# Sequence edits in a minibinder against an MBL fold metallo-hydrolase

The target was an MBL fold metallo-hydrolase from Opitutaceae.

Target sequence: MPNKFEPIGERIWCGRFDLKVFGAPLGKRTTVMQLSDGGLVVHSAAPFSTADARALREIGEPRWLLECSRAHDTFAQRLRKLFPEATYVIPPKFPLTRDALAPASPWSGELPAGWKGEIEVQRIGGIPLLDEHAVYHGPSRTLILSDLVFNLSIPDGERIPFFLRWVSGITSFPATSRLIRMLVRDRAALKASLESMLAWDFERVVVGHGEMIVEHPRVTLGRVLDWSGIDQVP

Starting binder sequence: MKDFTLEDVKNTIEMLEEIVKELKEDGYDEKLIKFYEKIKKLYKKALENGEINEEFFEKVNAMWDEYQAENI

Here is the predicted structure of the unmutated complex.
């Protein structure tokens, strides 16, 4: 019995989907967090089938649909059609393509009261065109990222896809795309927000594209994010 | 054999057009915008002239590295 959503910790699941972006098979991850009241917070839209939507509802009622980066708009409207009763939360300048459904709520400094003690959010400052919001799920000690870090697993004997190698400038994983690194406009805000994120007590990192980081996740992120100027040098 | 196709190049040009538009809309520095416009022009010219190959990609990559070293 295939279930799209695999548990990865206490009240947290991931679903993985196929996705090509500019020819690169990035894949895509939706992360599902269940609040103590049973409601679901669904991180990052994906091309859900009817069976996928049913599988999600067997876990709980979707109440929140989150987009935590301006770079991820492809499936957002389709997911809203499947869960029209859920609150849709996006970056203020999230590009809306084609289907404009019910109004979305922009991210704000205040989190929903029902998330208190369970879900924390840190806007990653200094990269306004990306506007990534890192999410921390306390019960599972899981840090959830969108596009800040890529961690693809390249099969033996295969090369890194063209877009990632020659446009994103990635030669190994995990890594941050140079397209993102070149978008920094405020290094102090970037450094401060990343240091706040790294202060969370996470034991694993979920990325939007690729494998989770479970081995020495804090050390690994410190290395991957060294380009940002954070004070993580041992 | 090759890790690139003509479609990869066309997709890259399309992406460069989109990022230039977004940079302008968000008020990014003209130096960055001009850098991306230069890269886009080089891709279009290479496509037009049938000069798309690994040597071209290495040249563009070196331009990217130089920009980052001078501006990051």
């Amino acid at each position: 019995m295939p279930n799209k959503f695999e548990p990865i910790g206490e009240r947290i699941w991931c679903g993985r989907f196929d996705l090509k972006v500019f020819g690169a098979p990035l894949g895509k991850r939706t992360t599902v967090m269940q609040l103590s009241d049973g409601g679901l917070v669904v991180h990052s839209a994906a091309p859900f089938s009817t069976a996928d939507a049913r599988a999600l509802r067997e876990i709980g009622e979707p109440r929140w649909l989150l987009e935590c980066s301006r770079a991820h708009d492809t499936f957002a409207q389709r997911l809203r059609k499947l869960f029209p009763e859920a609150t849709y939360v996006i970056p203020p300048k999230f590009p809306l393509t084609r289907d404009a459904l019910a109004p979305a709520s922009p991210w704000s400094g205040e989190l929903p009261a029902g998330w208190k003690g369970e879900i924390e959010v840190q806007r990653i400052g200094g990269i306004p065109l990306l506007d990534e919001h890192a999410v921390y799920h306390g019960p599972s000690r899981t840090l959830i990222l969108s596009d800040l870090v890529f961690n693809l697993s390249i099969p033996d004997g295969e090369r890194i896809p063209f877009f990632l190698r020659w446009v994103s400038g990635i030669t190994s994983f995990p890594a941050t795309s140079r397209l993102i690194r070149m978008l920094v406009r405020d290094r102090a805000a970037l450094k401060a927000s990343l240091e706040s994120m790294l202060a969370w007590d996470f034991e694993r990192v979920v990325v939007g594209h690729g494998e989770m980081i479970v081995e020495h996740p804090r050390v690994t992120l410190g290395r991957v994010l060294d380009w940002s100027g954070i004070d993580q040098v041992p | 054999m090759k890790d690139f196709t003509l479609e990869d190049v066309k997709n890259t040009i399309e992406m460069l057009e989109e990022i230039v538009k977004e940079l302008k809309e968000d008020g990014y520095d003209e130096k960055l915008i001009k850098f991306y416009e230069k890269i886009k022009k080089l891709y279009k010219k290479a496509l037009e002239n049938g000069e798309i190959n690994e040597e071209f990609f290495e040249k563009v990559n070196a331009m990217w590295d130089e920009y980052q070293a001078e501006n990051i």

All structures and binding outcomes described here were predicted computationally, and none was measured.

## F4L and F35W

The mutant carrying binder edits F4L and F35W was strongly disfavored by the calculation relative to the starting design, which remained the reference (the best design so far). In the N-terminal loop, L4 lay against target F162 as F4 had, and in helix 2, W35 kept the contact with target M182. The unchanged contacts did not explain the loss.

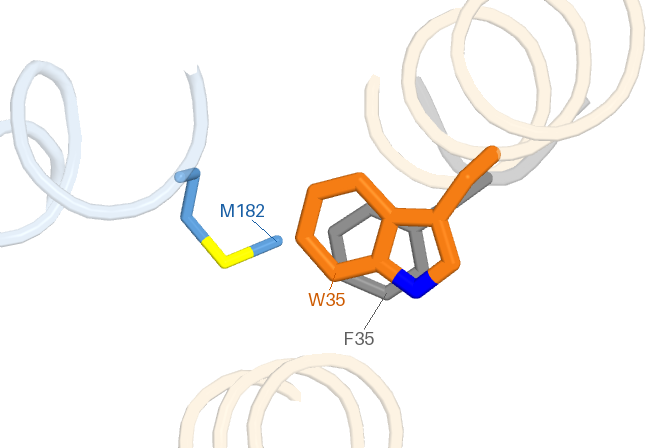
F35W is shown beside target M182, with the old side chain in gray, the new one in orange and target residues in blue. Dashes in these pictures mark polar contacts in a single prediction; a bond that most other predictions lack is treated as absent in the text.

## F4L and L23D

With F4L and L23D, the modelled interface deteriorated sharply. L4 lost target F162, and D23 in helix 1 lost the light contact that leucine had made with target L129 and L183. Binder E18 reached target F22, but backbone-mediated hydrogen bonds from binder D26, G27 and Y28 to target R185 and L183 disappeared. A carboxylate beside leucines is costly to desolvate and may have disturbed this region, although F4L could also have contributed.

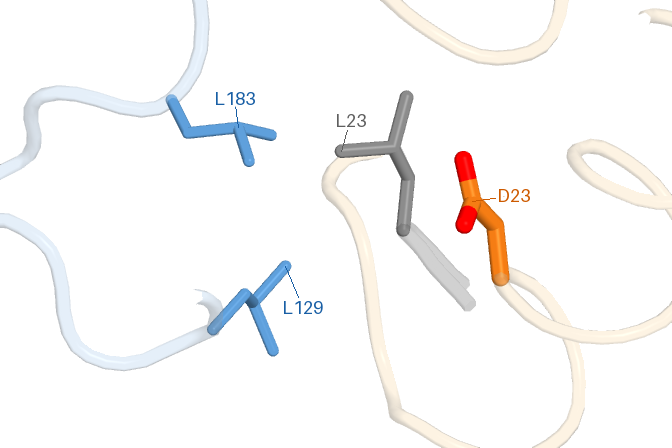
L23D is shown with target L129 and L183.

## F4N and Y43K

F4N with Y43K was predicted to destabilize the complex severely. In the reference, F4 rested on target F162, and Y43 in helix 2 grazed the same ring. The mutant could not be placed reliably, so its contacts were unknown. Exchanging aromatic residues for polar ones plausibly left F162 without a suitable partner.

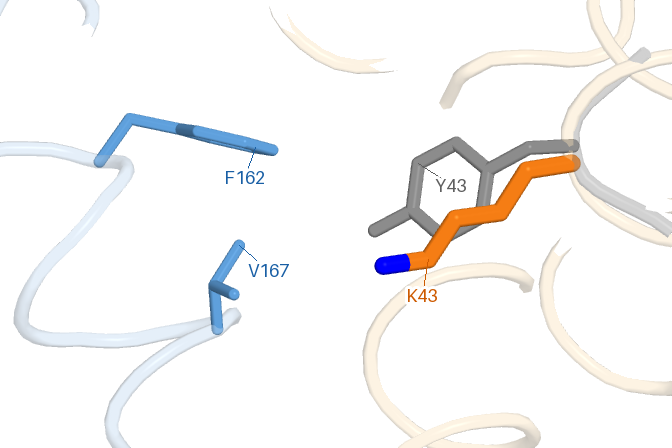
Y43K is shown with target F162 and V167, with the mutant superimposed on the reference pose.

## Y28M and F57R

The modelled interaction became much weaker with Y28M and F57R. In the loop after helix 1, M28 still touched target L129 and R185 but lost the packing and backbone hydrogen bond that tyrosine had made with target L183. The neighboring hydrogen bonds to R185 also disappeared. In helix 3, R57 kept target W166, lost target F162 and brought a positive charge close to target R165. Either the missing hydrogen bonds or charge repulsion could have accounted for the decline.

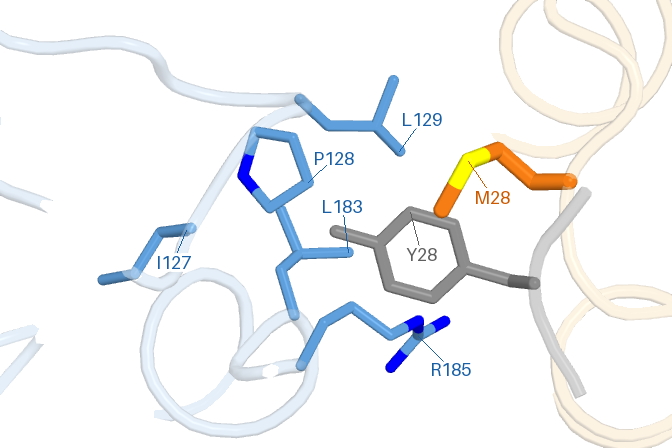
Y28M is shown with target I127, P128, L129, L183 and R185.

## Y28W and F57V

The calculation also heavily disfavored Y28W with F57V. No dependable binding pose emerged. Tryptophan lacks the hydroxyl suited to bonding with the backbone of target L183, and valine offers far less surface than phenylalanine to target F162 and W166. Both were plausible causes, but their effects could not be separated.

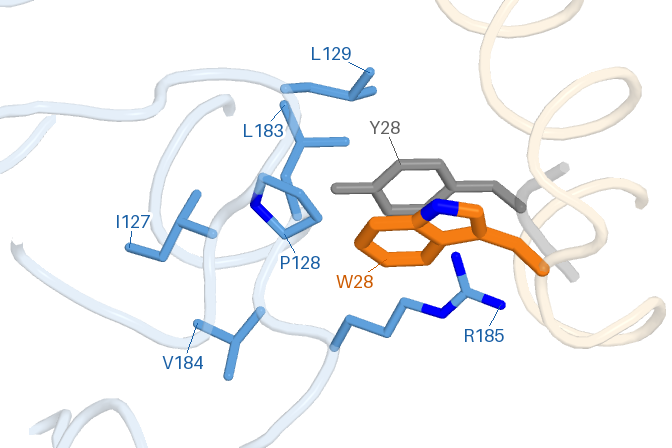
Y28W is shown with target I127, P128, L129, L183, V184 and R185.

## T12A and W64F

T12A with W64F left the modelled interface about as favorable as the reference. Position 12 in helix 1 switched from target V167 to target F162, while binder L16 took up V167. In helix 3, F64 retained target R178 and M182 but lost the tryptophan's contacts with target V167 and L179. Binder N61 lost its hydrogen bond to R178, and binder N11 gained one to the backbone of target F22. The large indole thus appeared replaceable, though the edits were not carried forward.

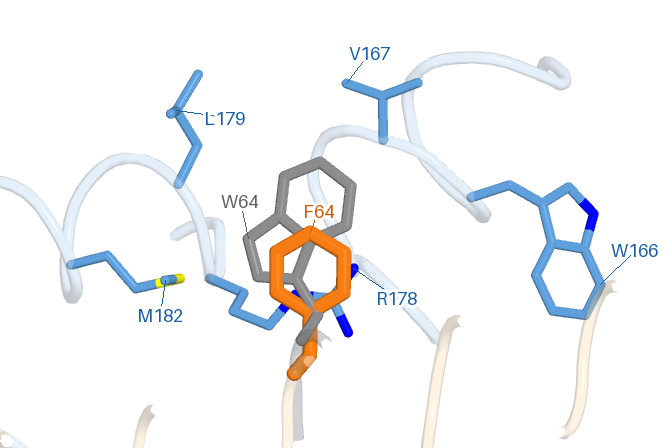
W64F is shown with target W166, V167, R178, L179 and M182.

## D8L and T12A

Pairing D8L with T12A made the modelled interaction far weaker. In helix 1, L8 kept the aspartate's contact with target F162 and added target G23, whereas A12 only brushed F162 and target V167. Because T12A had been tolerated in the preceding mutant, D8L was the likelier cause, although its contacts did not show why.

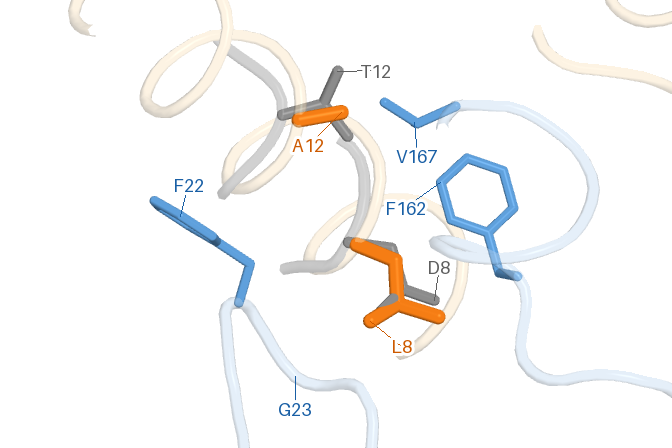
D8L and T12A are shown with target F22, G23, F162 and V167.

## M15L and F57Y

A large destabilization of the complex was predicted for M15L with F57Y. M15 in helix 1 had reached target F22, F163, V167 and L179, whereas L15 met only the phenylalanines. Y57 preserved the contacts with target F162 and W166. The branched leucine may have fitted poorly, or the added hydroxyl may have been ill suited to the nonpolar surroundings.

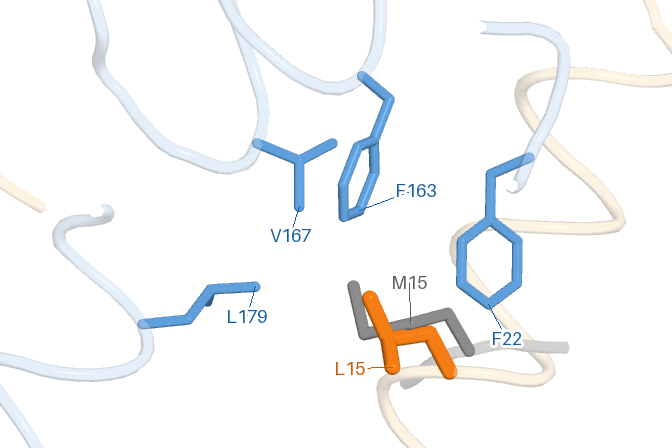
M15L is shown with target F22, F163, V167 and L179.

## G27D and E58Y

G27D with E58Y was neither favored nor disfavored by the calculation, and the reference was retained. In the loop after helix 1, D27 gave up the glycine's backbone hydrogen bond to target R185 and formed no salt bridge in its place. Y58 in helix 3 lay against target W166, as glutamate had. Offering an acid to the arginine and a ring to the tryptophan brought no net gain.

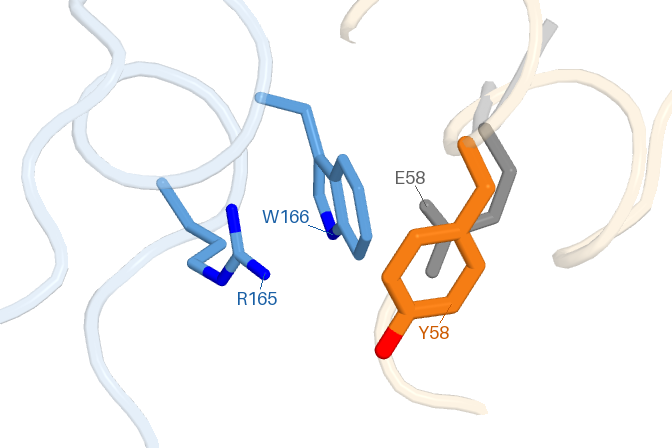
E58Y is shown with target R165 and W166.

## T12A and E22K

The modelled interaction was essentially unchanged by T12A and E22K, which were not adopted. A12 loosened the contact with target V167, and binder Y43 settled against target F162. K22 in helix 1 packed against target L129 just as E22 had. Tolerance of this charge reversal suggested that the contact relied on the aliphatic portion shared by both side chains.

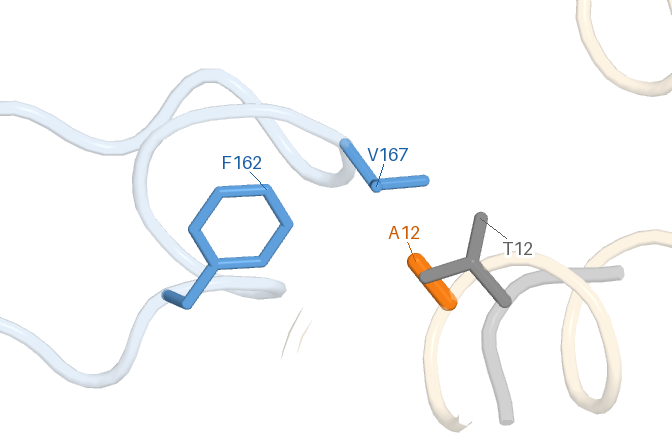
T12A is shown with target F162 and V167.

## M15G and G27K

M15G with G27K had no clear effect on the predicted stability of the complex, so the reference stood. G15 lost target V167 and L179 and only skimmed target F22 and F163, while K27 preserved the backbone hydrogen bond to target R185. Binder Y43 gained target F162, and binder D3 lost its salt bridge with target R159. Despite its broad contacts, M15 appeared dispensable, making lost packing an unlikely explanation for the M15L and F57Y result.

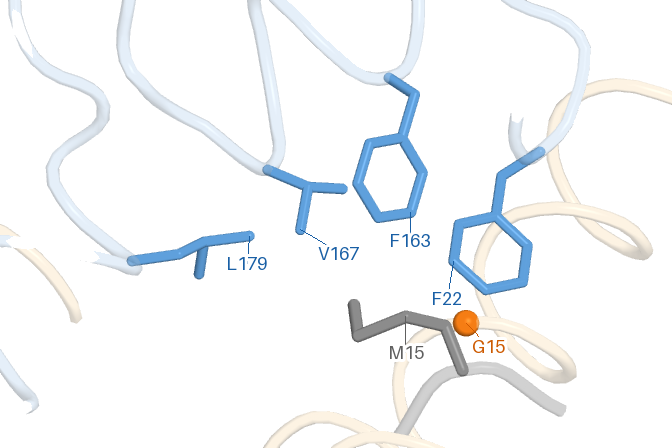
M15G is shown with target F22, F163, V167 and L179.

## W64Q and Q68E

With W64Q and Q68E, the modelled interface improved, and this mutant became the reference. W64 had packed against target V167, R178, L179 and M182. Q64 kept the R178 contact and formed hydrogen bonds with that residue and the backbone of target W166. One turn along helix 3, E68 retained the glutamine's contact with M182 and added a salt bridge with target R181. Binder N61 and N11 gained backbone-mediated hydrogen bonds with R178 and target F22, respectively. Polar partners probably suited this arginine-bearing target helix, although neither edit was tested alone.

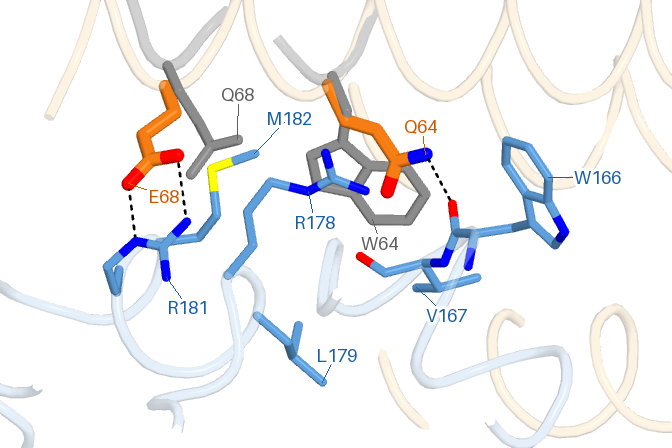
W64Q and Q68E are shown with target W166, V167, R178, L179, R181 and M182.

## T12A and M15G

Added to the new reference, T12A and M15G were predicted to stabilize the complex further, and both were carried forward. T12 had rested on target F162, and M15 on target F22, F163 and V167, but their replacements made only glancing contacts. Binder L16 now packed against V167 and binder F35 regained target M182, while the newly acquired hydrogen bonds of N11 and N61 were lost. Smaller residues may have let helix 1 settle more comfortably against the target. Each edit had appeared in neutral mutants earlier, so the gain may have required their combination or the altered helix 3.

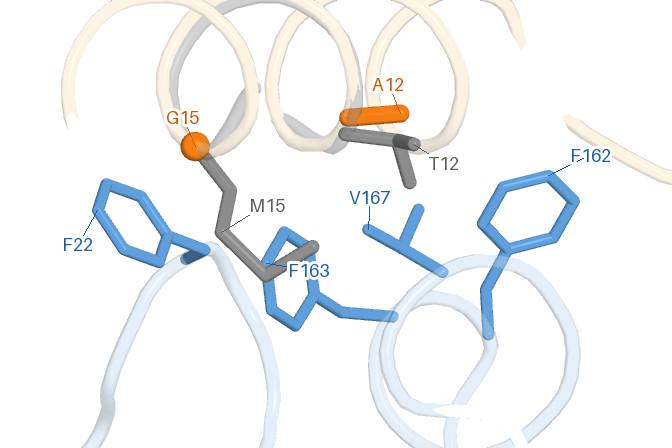
T12A and M15G are shown with target F22, F162, F163 and V167.

## G15M and F57W

The modelled interaction weakened with G15M and F57W, and both edits were discarded. The restored methionine packed against target F22 and F163, which glycine had scarcely reached. W57 kept target F162 and W166, and binder Y43 gained a hydrogen bond to the W166 backbone. The added contacts did not translate into a benefit, possibly because the larger side chains crowded the aromatic patch.

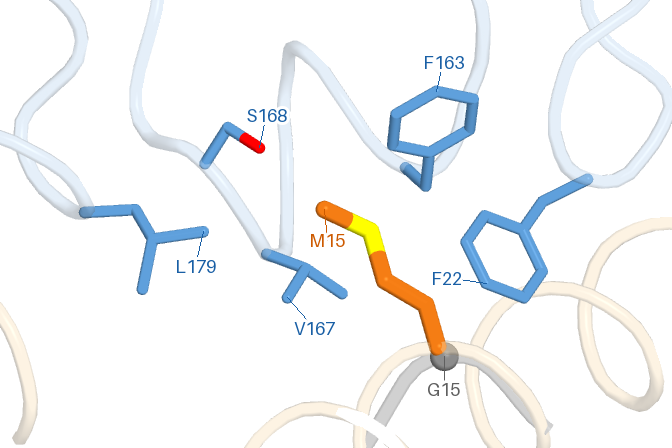
G15M is shown with target F22, F163, V167, S168 and L179.

## Y67L and E68V

Y67L with E68V caused a pronounced deterioration of the modelled interface. Near the end of helix 3, L67 maintained the contact with target M182. V68 lost both M182 and the salt bridge with target R181, touching target R178 instead, and binder N61 lost its hydrogen bond to R178. The result was consistent with a need for polar partners at these arginines, although removal of the Y67 ring may also have mattered.

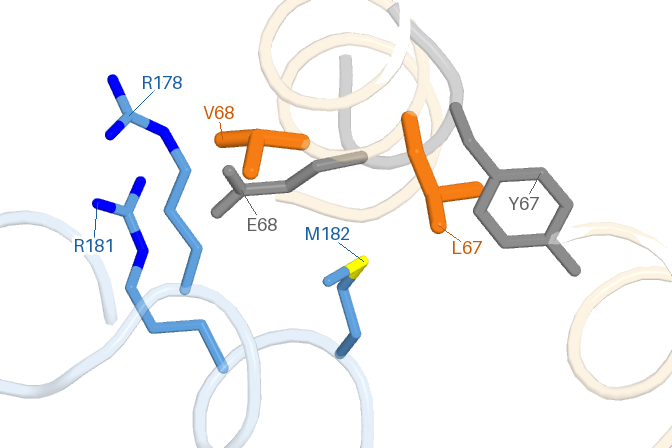
Y67L and E68V are shown with target R178, R181 and M182.

## Y43M and E54N

The calculation disfavored Y43M with E54N. M43 still contacted target F162, and position 54 in helix 3 had no persistent target partner before or after the edit. Binder D3 regained its salt bridge with target R159, but binder E18 and E68 lost their packing against target F22 and M182, respectively. An aromatic ring at position 43 may have suited F162 better, though the contacts did not establish the cause.

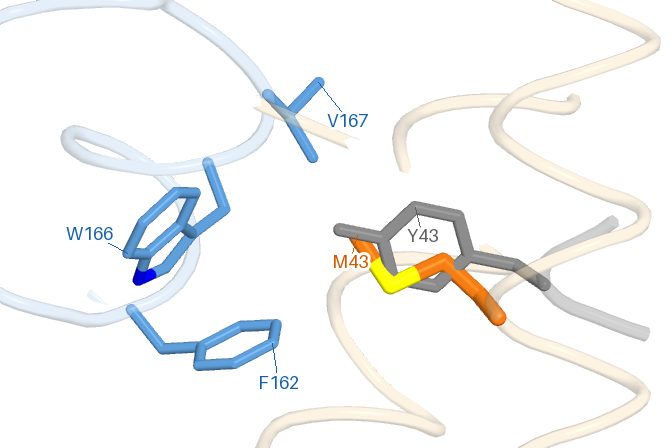
Y43M is shown with target F162, W166 and V167.

## M1Y and E54Y

The predicted stability of the complex stayed about level with M1Y and E54Y, and the reference was kept. At the N-terminus, Y1 lost the methionine's contact with target R159. Y54 reached target W166, which glutamate had not, and binder G27 regained its backbone hydrogen bond to target R185. These peripheral changes were presumably minor or offsetting.

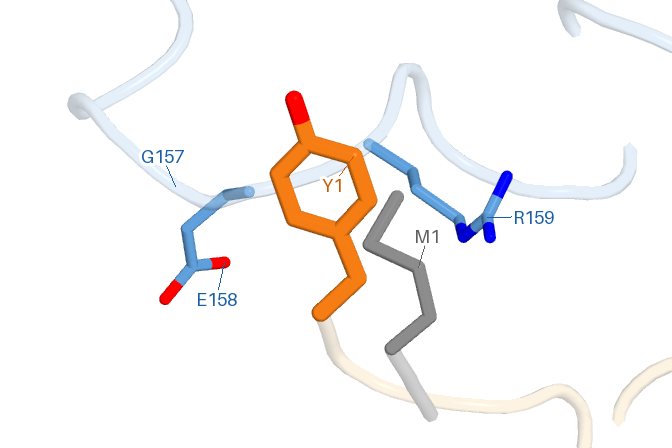
M1Y is shown with target G157, E158 and R159.

## G27K and E58K

G27K with E58K made the modelled interaction neither appreciably stronger nor weaker, and was not adopted. K27, like glycine, made only marginal contact with target R185, and K58 lay against target W166 as E58 had. Together with the earlier substitutions, this suggested that neither position required a particular charge.

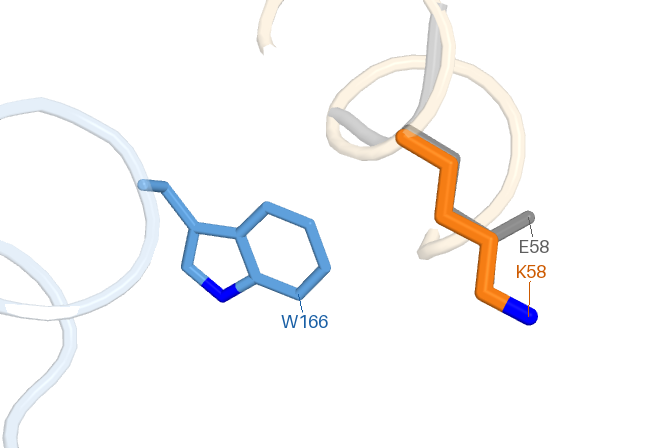
E58K is shown with target W166.

## Final design and target preferences

The best design overall carried T12A, M15G, W64Q and Q68E. It was favored over the starting design by the calculation, and its interface was predicted with confidence.

Final binder sequence: MKDFTLEDVKNAIEGLEEIVKELKEDGYDEKLIKFYEKIKKLYKKALENGEINEEFFEKVNAMQDEYEAENI

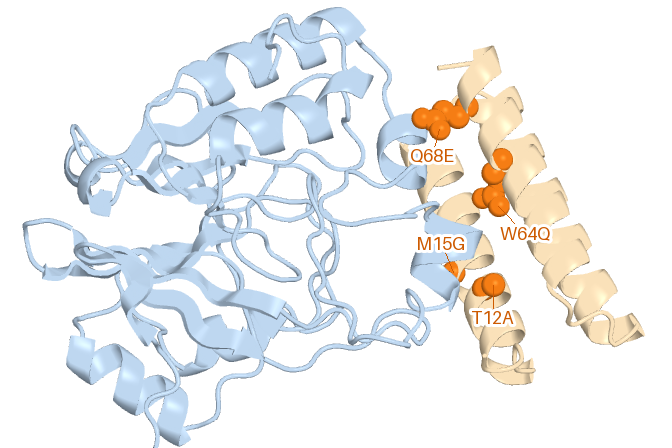
The final complex is shown with the target in pale blue, the binder in pale orange and the side chains that differ from the start as orange spheres.

The predictions favored a binder that combined aromatic packing with polar contacts to the target's arginines, although the paired edits left individual contributions uncertain. Binder F4, Y43 and F57 covered the patch formed by target F162 and W166, and every mutant that replaced any of them was disfavored, even when the replacement was aromatic. In helix 1, small residues at positions 12 and 15 were preferred, with binder L16 and I19 supplying hydrophobic contacts to target V167 and L179.

Along helix 3, the predictions favored hydrogen-bonding and acidic side chains: binder N61, Q64 and D65 engaged target R178, and E68 paired with target R181. Binder F35, Y36 and Y67 provided aromatic surfaces for target M182. Near target L129, the preferred arrangement retained binder Y28, hydrogen bonded to the backbone of target L183, and binder D26, paired with target R70.

Binder positions 1, 22, 27 and 58 tolerated the substitutions tried. The calculations argued against an acid at position 23, a positive charge at position 57 near target R165, leucine at position 8 and a nonpolar residue at position 68. Added bulk or extra contacts did not by themselves predict stronger binding.